# Fitting a helical minibinder to ribosomal protein uS15

The starting design is a 65-residue minibinder with two helices, and it has no reliably predicted position on its target, the small ribosomal subunit protein uS15 from Metallosphaera sedula. All structures and binding effects here are computed, not measured, and may be mistaken.

Target sequence: MNKRRANGSSHSTRPVRTGSPKWVRFSREEVEMLIEELAKKGYTPSMIGIVLRDQYGIPLAKPIIGKKVNQFLKDKGLASQIPEDLFNLIRRAVNVRRHLNEYPGDKTAKKGLEEIESKIRRLSRYYKRVEKLPQDWTYDPAKAELLVSASS

Starting design: HEEEEEEEEDEELIIELLDEFENYMKYYYKKYGFDEEIYDELLDEYLEYIVELFKRRRRRRRRRH

The two are predicted to dock like this:
Amino acid sequence: MNKRRANGSSHSTRPVRTGSPKWVRFSREEVEMLIEELAKKGYTPSMIGIVLRDQYGIPLAKPIIGKKVNQFLKDKGLASQIPEDLFNLIRRAVNVRRHLNEYPGDKTAKKGLEEIESKIRRLSRYYKRVEKLPQDWTYDPAKAELLVSASS
Amino acid sequence: HEEEEEEEEDEELIIELLDEFENYMKYYYKKYGFDEEIYDELLDEYLEYIVELFKRRRRRRRRRH
């Protein structure tokens, strides 16, 4: 039994509280279009957030579009859809790399990072074979840092 | 819904299967040394086996219903 009646209920777009003239000029639809275009170019949700902030003056997308960038892309079928297990390995690699930045002489952590990154490469090869990752996807520690920061 | 649950169960297994592969390759490297061409060939064969294994698991579940 499906009682969903899709009425265009008015959900007003919440404006950004802190005034910057640039992001006040962008409608919800314009921001959504920007996010879609960036996702099609291969940007992750976190990188999209950085681009929106740094190049378009939009410090936070969620107040404008009503959801996180990741959820918006998932709803549109445009998310890069990094499988949860791959994402968890990437998060562990980022955490170990942050530790190594503070303690560079930790040989055990260095070996652990090498092992985690090898797993990331093997698992990504599997997900490319089953078409859950784009064929041109690569592991990049700089992108990985942004990816983990956006989902925390 | 059922397709998403089947894929999630396969994702839970893939890490363990890749760990088994790495353990085997560590043994291989100790005996013969590292050879990138052999590593890539064996990994491709193993991944093909995994894909077929998961396809058979999905078909068996559908037949029960």
């Amino acid at each position: 039994m499906n009682k969903r009646r899709a009425n265009g209920s008015s959900h007003s777009t919440r404006p950004v509280r802190t005034g910057s003239p640039k992001w006040v000029r962008f409608s919800r639809e314009e921001v959504e279009m920007l996010i879609e275009e960036l996702a099609k170019k291969g940007y992750t949700p976190s990188m999209i957030g950085i681009v929106l902030r740094d190049q378009y003056g939009i410090p936070l997308a969620k107040p404008i579009i009503g959801k996180k960038v990741n959820q918006f892309l998932k709803d549109k079928g445009l998310a890069s859809q990094i499988p949860e297990d791959l994402f968890n390995l990437i998060r562990r690699a980022v955490n170990v790399r942050r530790h190594l930045n503070e303690y560079p002489g930790d040989k055990t952590a260095k070996k652990g990072l090498e092992e985690i990154e090898s797993k990331i490469r093997r698992l990504s090869r599997y997900y490319k074979r089953v078409e859950k990752l784009p064929q041109d996807w690569t592991y990049d520690p700089a992108k990985a840092e942004l990816l983990v920061s956006a989902s925390s | 819904h059922e397709e998403e649950e089947e894929e999630e169960e396969d994702e839970e297994l893939i890490i363990e299967l890749l760990d088994e592969f790495e353990n085997y390759m560590k043994y291989y490297y100790k005996k013969y040394g590292f050879d990138e061409e052999i590593y890539d060939e064996l990994l491709d064969e193993y991944l093909e086996y995994i894909v077929e294994l998961f396809k058979r698991r999905r078909r068996r579940r559908r037949r029960r219903h």

Each mutant is made from the template, meaning the best design so far. All changes are in the binder.

## The faces of the two helices

Problem: True or false: with I to M at position 15 and V to A at position 51, the binder is predicted to bind less well than the starting design.

Solution: False; predicted binding is about the same, and the template stays. Neither version settles into a dependable pose, so there are no contacts by which to judge the flexible methionine in helix 1 or the smaller alanine in helix 2.

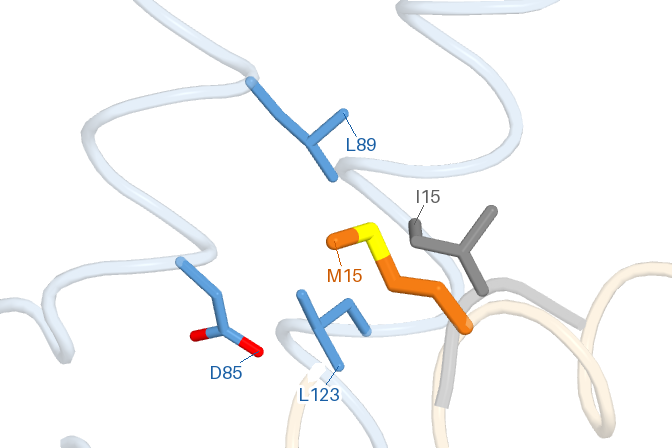
I to M at position 15, with the old side chain in gray, the new one in orange and target D85, L89 and L123 in blue. Dashes in these pictures mark polar contacts in a single prediction; a bond that most other predictions lack is treated as absent in the text.

Problem: Do F to Q at position 21 and L to E at position 43 disrupt the modelled association?

Solution: No, it remains equally poor, and neither change is kept. Each helix trades a hydrophobic side chain for a polar one, and the binder's placement is still uncertain.

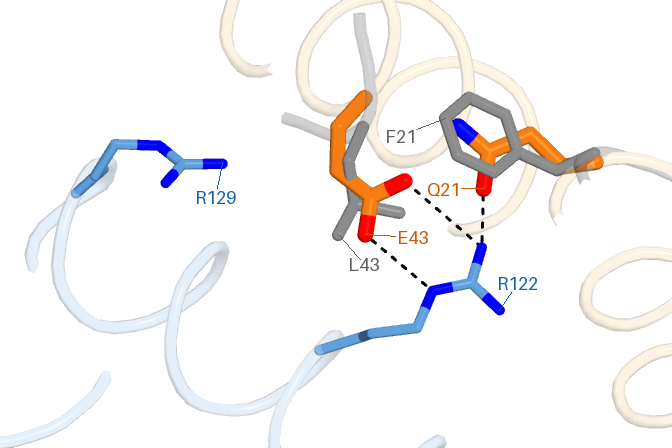
L to E at position 43 and F to Q at position 21, with target R122 and R129.

Problem: Would I regret ordering E to Q at position 11 with I to M at position 15?

Solution: No, predicted binding improves, and this mutant becomes the template. Helix 1 now finds a defined position, with Q11 against target D85 and M15 against target L89 and L123. Glutamine plausibly removes repulsion from the aspartate, while methionine suits the leucines. M15 brought no gain when paired with A51, so it cannot take the credit alone.

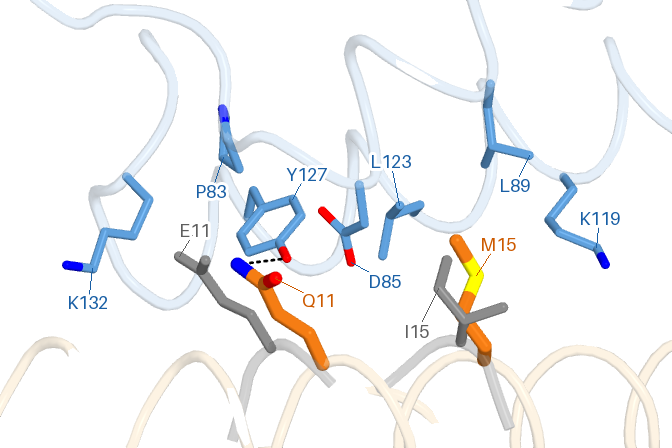
I to M at position 15 and E to Q at position 11, with target residues including D85, L89 and L123.

## Charged positions around the interface

Problem: True or false: D to E at position 44 weakens predicted binding.

Solution: False; the mutant is expected to bind about as well, and D44 stays. Either acid on helix 2 forms salt bridges with target R125 and R129, so conserving the charge seems sufficient in this template. Elsewhere, binder E3 and E4 reach target K68, while binder I14, L47 and F54 lose touch with target L123, R129 and Y126, respectively.

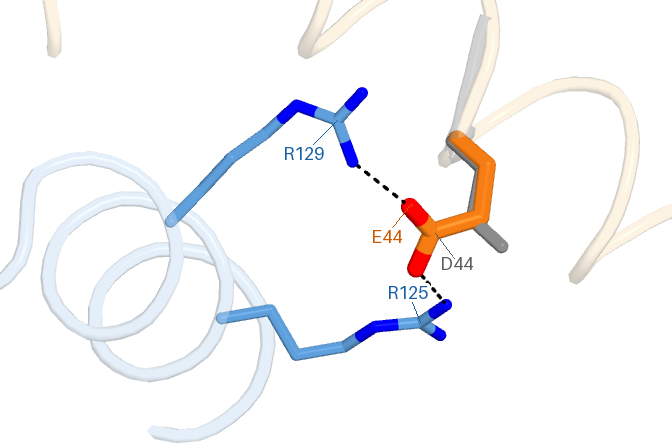
D to E at position 44, with target R125 and R129.

Problem: Does E to K at position 8 disrupt association?

Solution: No, predicted association is slightly promoted, and K8 joins the template. This helix 1 position makes no lasting target contact with either charge. Binder I14 and M15 lose their packing against target L123, as does binder F54 against target Y126, so the contacts do not explain the gain.

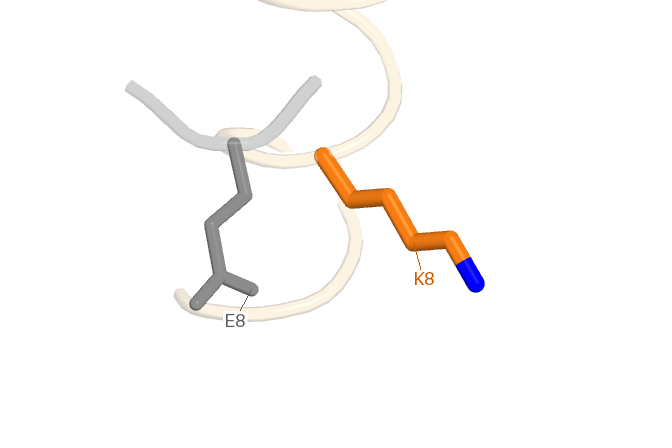
E to K at position 8, with no target residue near enough to draw.

## The surface around target R122, L123 and Y126

Problem: Is I to Y at position 14 something I'd regret ordering?

Solution: Probably; predicted binding gets far worse, and the template stays. In helix 1, I14 rests against target Y126, whereas the mutant has no reliable placement. The likely reason is that a large aromatic ring does not fit a space suited to a compact, branched side chain.

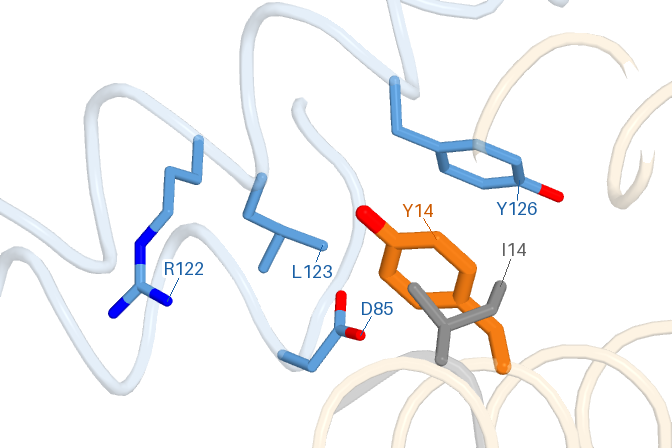
I to Y at position 14, with target D85, R122, L123 and Y126.

Problem: True or false: E to W at position 22, D to W at position 44 and I to Y at position 50 together weaken predicted binding.

Solution: True, by a large margin, and the mutant is dropped. In the template, E22 pairs with target R122, D44 pairs with target R125 and R129, and I50 lies against target Y126. The mutant loses its defined pose. Removing acids and adding bulk could both contribute, but their effects cannot be separated.

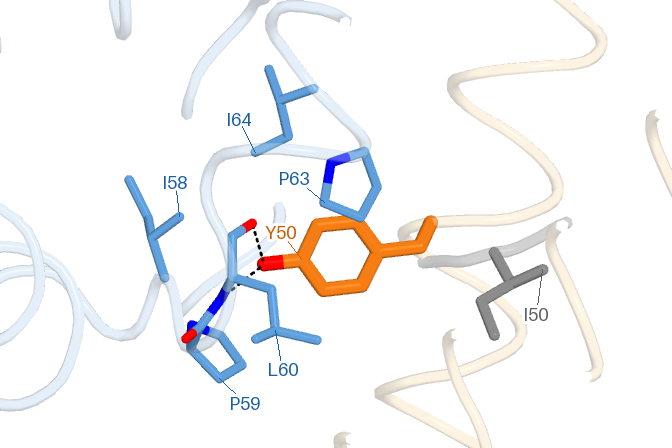
I to Y at position 50, with the old binder overlaid on the new pose and target I58, P59, L60, P63 and I64 drawn.

Problem: Do I to W at position 14 and L to Q at position 18 disrupt association?

Solution: Yes, modelled association is severely disrupted, so both are discarded. Binder I14 ordinarily touches target Y126, while binder L18 nestles against target R122 and L123 and has a backbone hydrogen bond with R122. No dependable pose remains. Tryptophan may crowd the site, and glutamine may be too polar for the leucine's place.

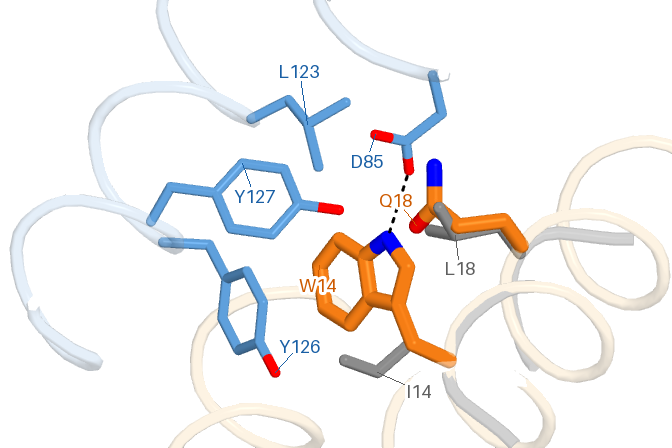
I to W at position 14 and L to Q at position 18, with target D85, L123, Y126 and Y127.

Problem: Would I regret ordering Q to V at position 11, L to D at position 18, L to Y at position 47 and V to W at position 51?

Solution: Probably; computed binding is far worse, and none is kept. The template sets Q11 against target D85, L18 against target R122 and L123, L47 against target R125, Y126 and R129, and V51 against target Y126. The mutant cannot be placed with confidence. A buried charge or oversized rings might be responsible, though no single change is isolated.

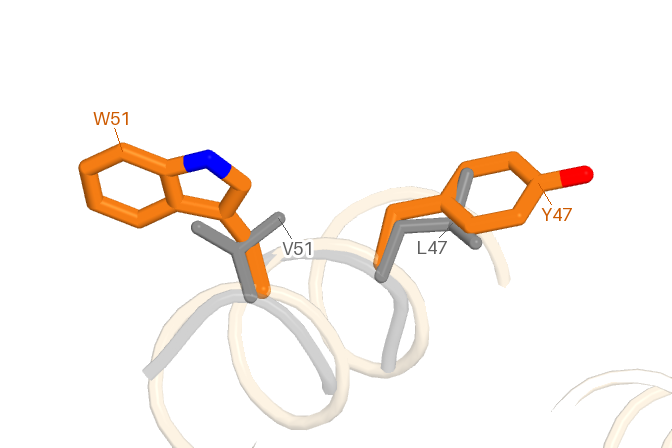
L to Y at position 47 and V to W at position 51, with no target residue within drawing range.

Problem: True or false: with F to I at position 54, the binder no longer binds as well as the template.

Solution: False; it is predicted to bind better and becomes the template. Both side chains, on helix 2, only graze target Y126. A smaller hydrophobic residue may sit more comfortably at this edge, but the contacts show no clear cause.

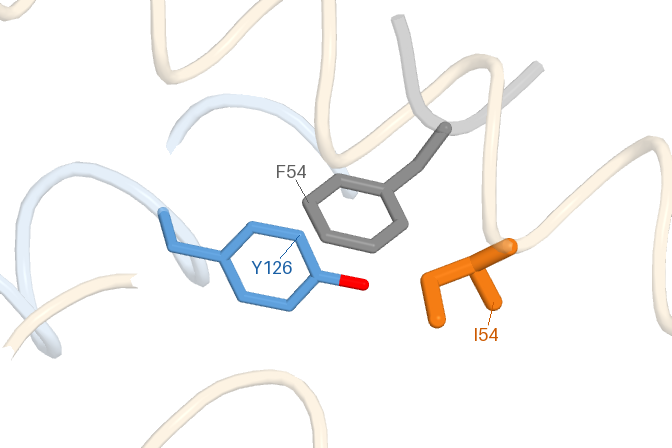
F to I at position 54, with target Y126.

## Target R125, R129 and the flanking charges

Problem: Do E to R at position 12 and D to Q at position 44 disrupt association?

Solution: Yes, predicted association is much poorer, and the template stands. Binder E12 has no consistent partner on the target, but D44 forms salt bridges with target R125 and R129. The mutant has no settled pose. Losing those bridges is a plausible cause, although R12 also makes the binder less negative toward a basic target.

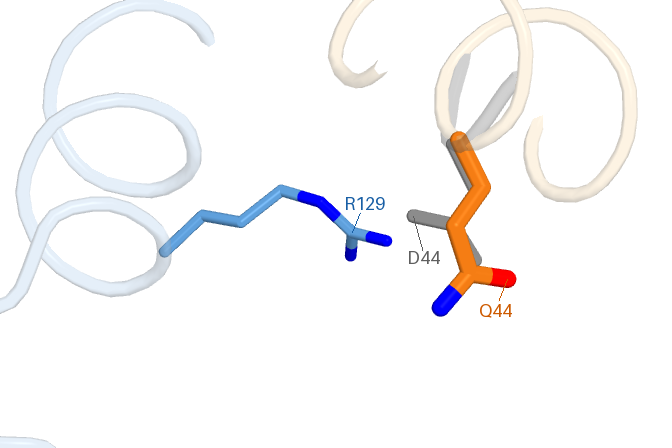
D to Q at position 44, with target R129.

Problem: Is L to Q at position 47 something I'd regret ordering?

Solution: Probably; expected binding falls sharply, so L47 stays. The leucine lies against target R125, Y126 and R129, and with glutamine the placement becomes unreliable. Arginines have hydrocarbon stems beneath their charged tips. With the tyrosine ring, these probably form a nonpolar seat that suits an amide poorly.

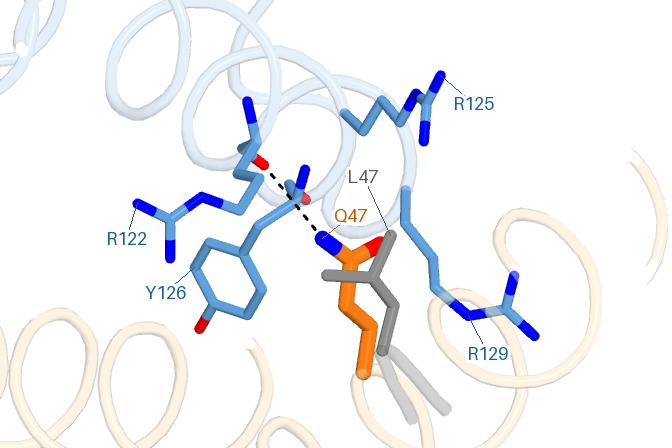
L to Q at position 47, with target R122, R125, Y126 and R129.

Problem: True or false: E to Q at position 36 with R to K at position 58 weakens predicted binding.

Solution: True, though only slightly, and neither is adopted. In helix 2, position 36 has no persistent contact in either version, and position 58 keeps a positive charge near the similarly charged target K132. Binder V51 gains contact with target V130. None of this clearly explains the small decline.

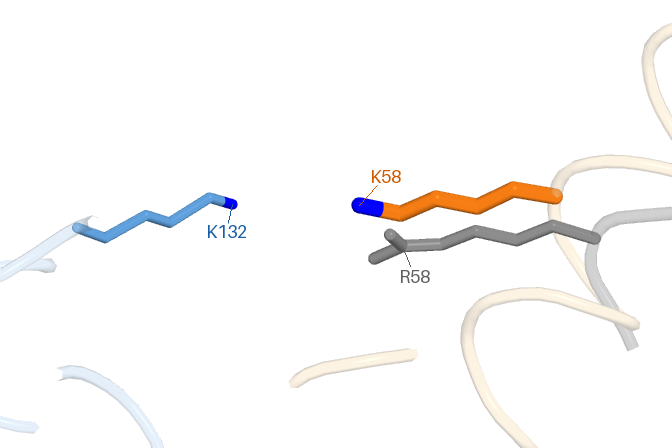
R to K at position 58, with target K132.

Problem: Do H to Q at position 1, D to W at position 19, and L to E at positions 43 and 47 disrupt association?

Solution: Yes, modelled association suffers greatly, and the mutant is set aside. In the template, H1 hydrogen-bonds to target K62, D19 pairs with target K119, L43 leans on target R122 and R125, and L47 meets target R125, Y126 and R129. The mutant has no trustworthy pose. Glutamates might seem natural partners for arginines, but probably cannot replace the leucines' packing; the other changes may also contribute.

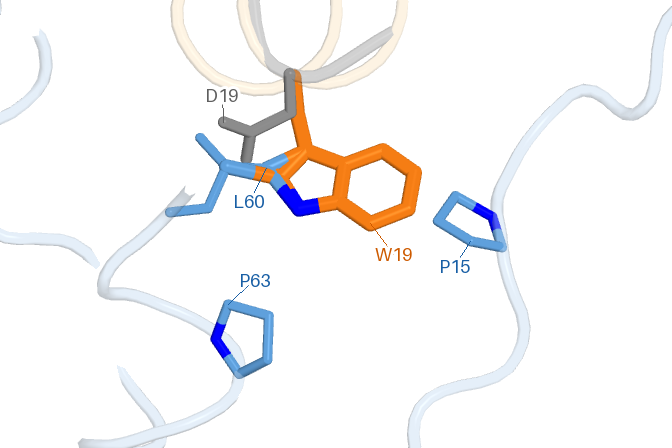
D to W at position 19, with the old binder overlaid on the new pose and target P15, L60 and P63 drawn.

## Either side of target Y126

Problem: Would I regret ordering D to N at position 10, I to V at position 14 and L to I at position 47?

Solution: No, predicted binding improves, and all three enter the template. Position 10 stays free of regular contacts, V14 still touches target Y126, and I47 still meets target R125, Y126 and R129. Binder E48 gains packing against target R129, while binder Q11 leaves target D85 and binder D19 and D44 lose their salt bridges to target K119 and R129, respectively. The branched side chains may fit more neatly, but the gain belongs to the combination.

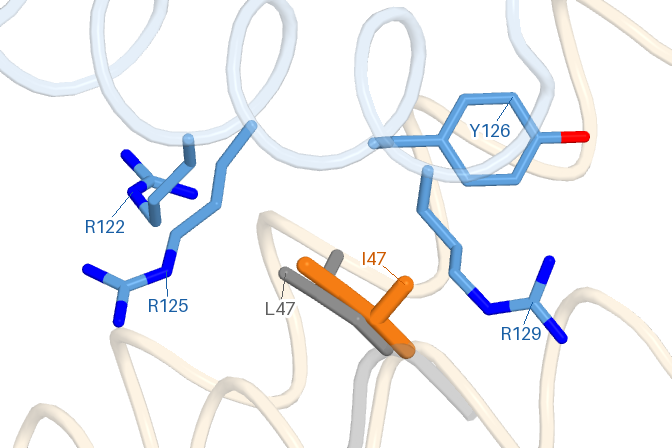
L to I at position 47, with target R122, R125, Y126 and R129.

Problem: True or false: with I to M at position 47, the binder no longer binds as well as the template.

Solution: True, it is predicted to bind far less well, and I47 stays. Isoleucine's contacts with target R125, Y126 and R129 give way to an uncertain pose. Methionine is also hydrophobic but is longer and unbranched, which suggests that this seat depends on shape as well as nonpolar character.

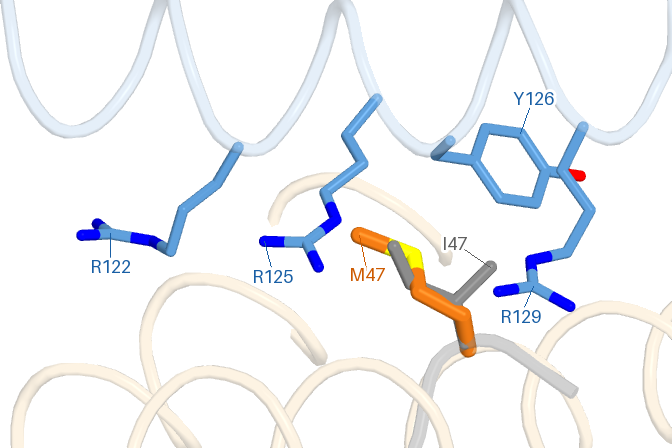
I to M at position 47, with target R122, R125, Y126 and R129.

## The periphery and centre of the binding face

Problem: Do H to P at position 1, E to L at position 6, Y to I at position 29 and E to M at position 41 disrupt association?

Solution: No, predicted association is promoted, and this mutant becomes the template. Position 1 is in the terminal loop, 6 and 29 are in helix 1, and 41 is in helix 2. None holds a target contact before or after, and binder V51 loses its packing against target Y126. The contacts leave the improvement unexplained.

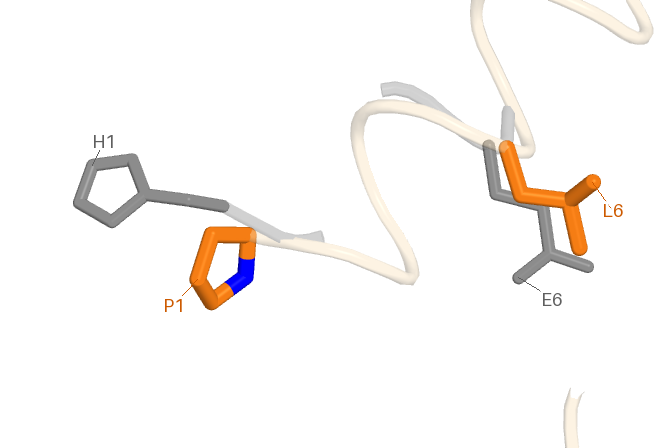
H to P at position 1 and E to L at position 6, with no target residue close enough to show.

Problem: Would I regret ordering V to M at position 14, M to Y at position 15, E to W at position 22 and I to W at position 50?

Solution: Probably; computed binding is much worse, and the template is retained. Binder V14 and I50 normally touch target Y126, M15 covers target L89 and L123, and E22 forms a salt bridge with target R122. The mutant has no clear placement. Every replacement is larger, so crowding is plausible, as is the loss of the acid.

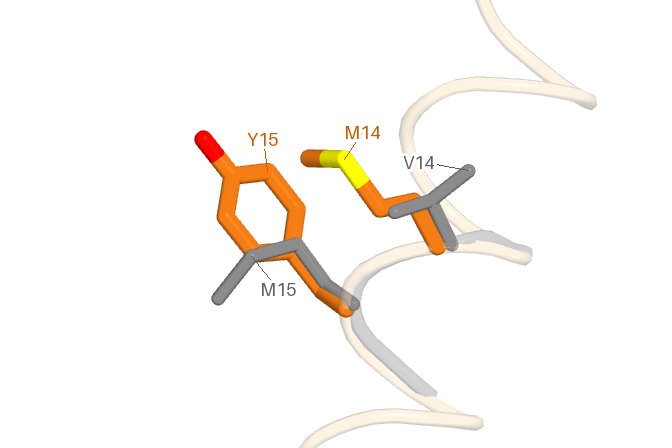
M to Y at position 15 and V to M at position 14, with no target residue near enough to draw.

Problem: True or false: D to E at position 44, R to K at position 58 and H to Q at position 65 together weaken predicted binding.

Solution: True, the mutant is expected to bind less well and is not kept. E44 preserves the salt bridge to target R125 but lacks the aspartate's packing there, which binder D40 also loses. Positions 58 and 65 have no sustained contacts in either version. Binder E4, E7 and D19 gain contacts with target K68, K132 and K119, respectively. The longer acid may fit this template less well, but it was roughly neutral alone earlier, so the cause is uncertain.

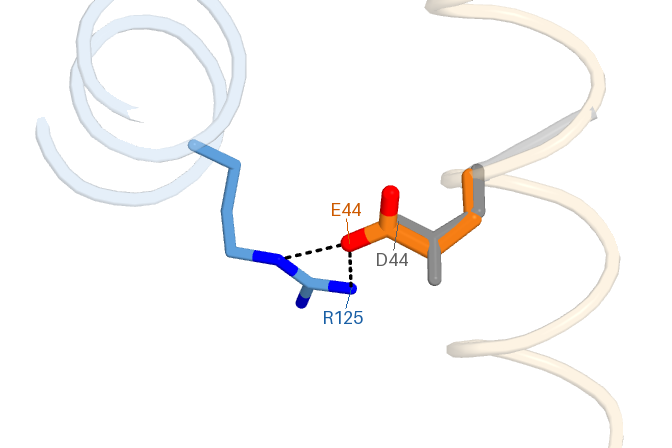
D to E at position 44, with target R125.

## The whole interface

The best design overall is the template that acquired P1, L6, I29 and M41, having already gained K8, N10, Q11, V14, M15, I47 and I54. Its predicted binding is far better than the starting design's, and its interface is modelled with moderate confidence.

Final design: PEEEELEKENQELVMELLDEFENYMKYYIKKYGFDEEIYDMLLDEYIEYIVELIKRRRRRRRRRH

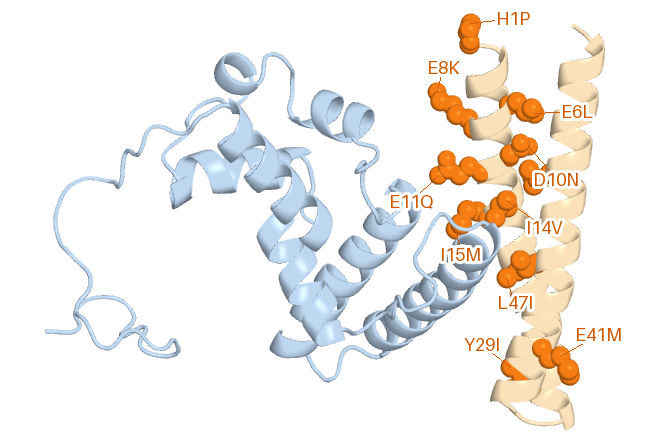
The final complex, with the target in pale blue, the binder in pale orange and side chains that differ from the start as orange spheres.

For this target, the predictions favor a hydrophobic centre of modestly sized side chains. Binder M15 covers target L89 and L123, L18 meets target R122 and L123, and L43 lies along target R122 and R125. Binder V14, I47 and I50 gather around target Y126. The clearest preferences are valine or isoleucine at position 14 and isoleucine or leucine at position 47.

Around that centre, they favor acids facing the target's arginines. Binder D19 and E22 pair with target R122, E36 and D40 with target R121, D40 and D44 with target R125, and E48 with target R129.

The predictions argue against tyrosine at position 14 and glutamine or methionine at position 47. With less certainty, because those changes come in groups, they also argue against bulky aromatics elsewhere on the binding face, polar residues at positions 18 and 43, and removing the acids at positions 22 and 44.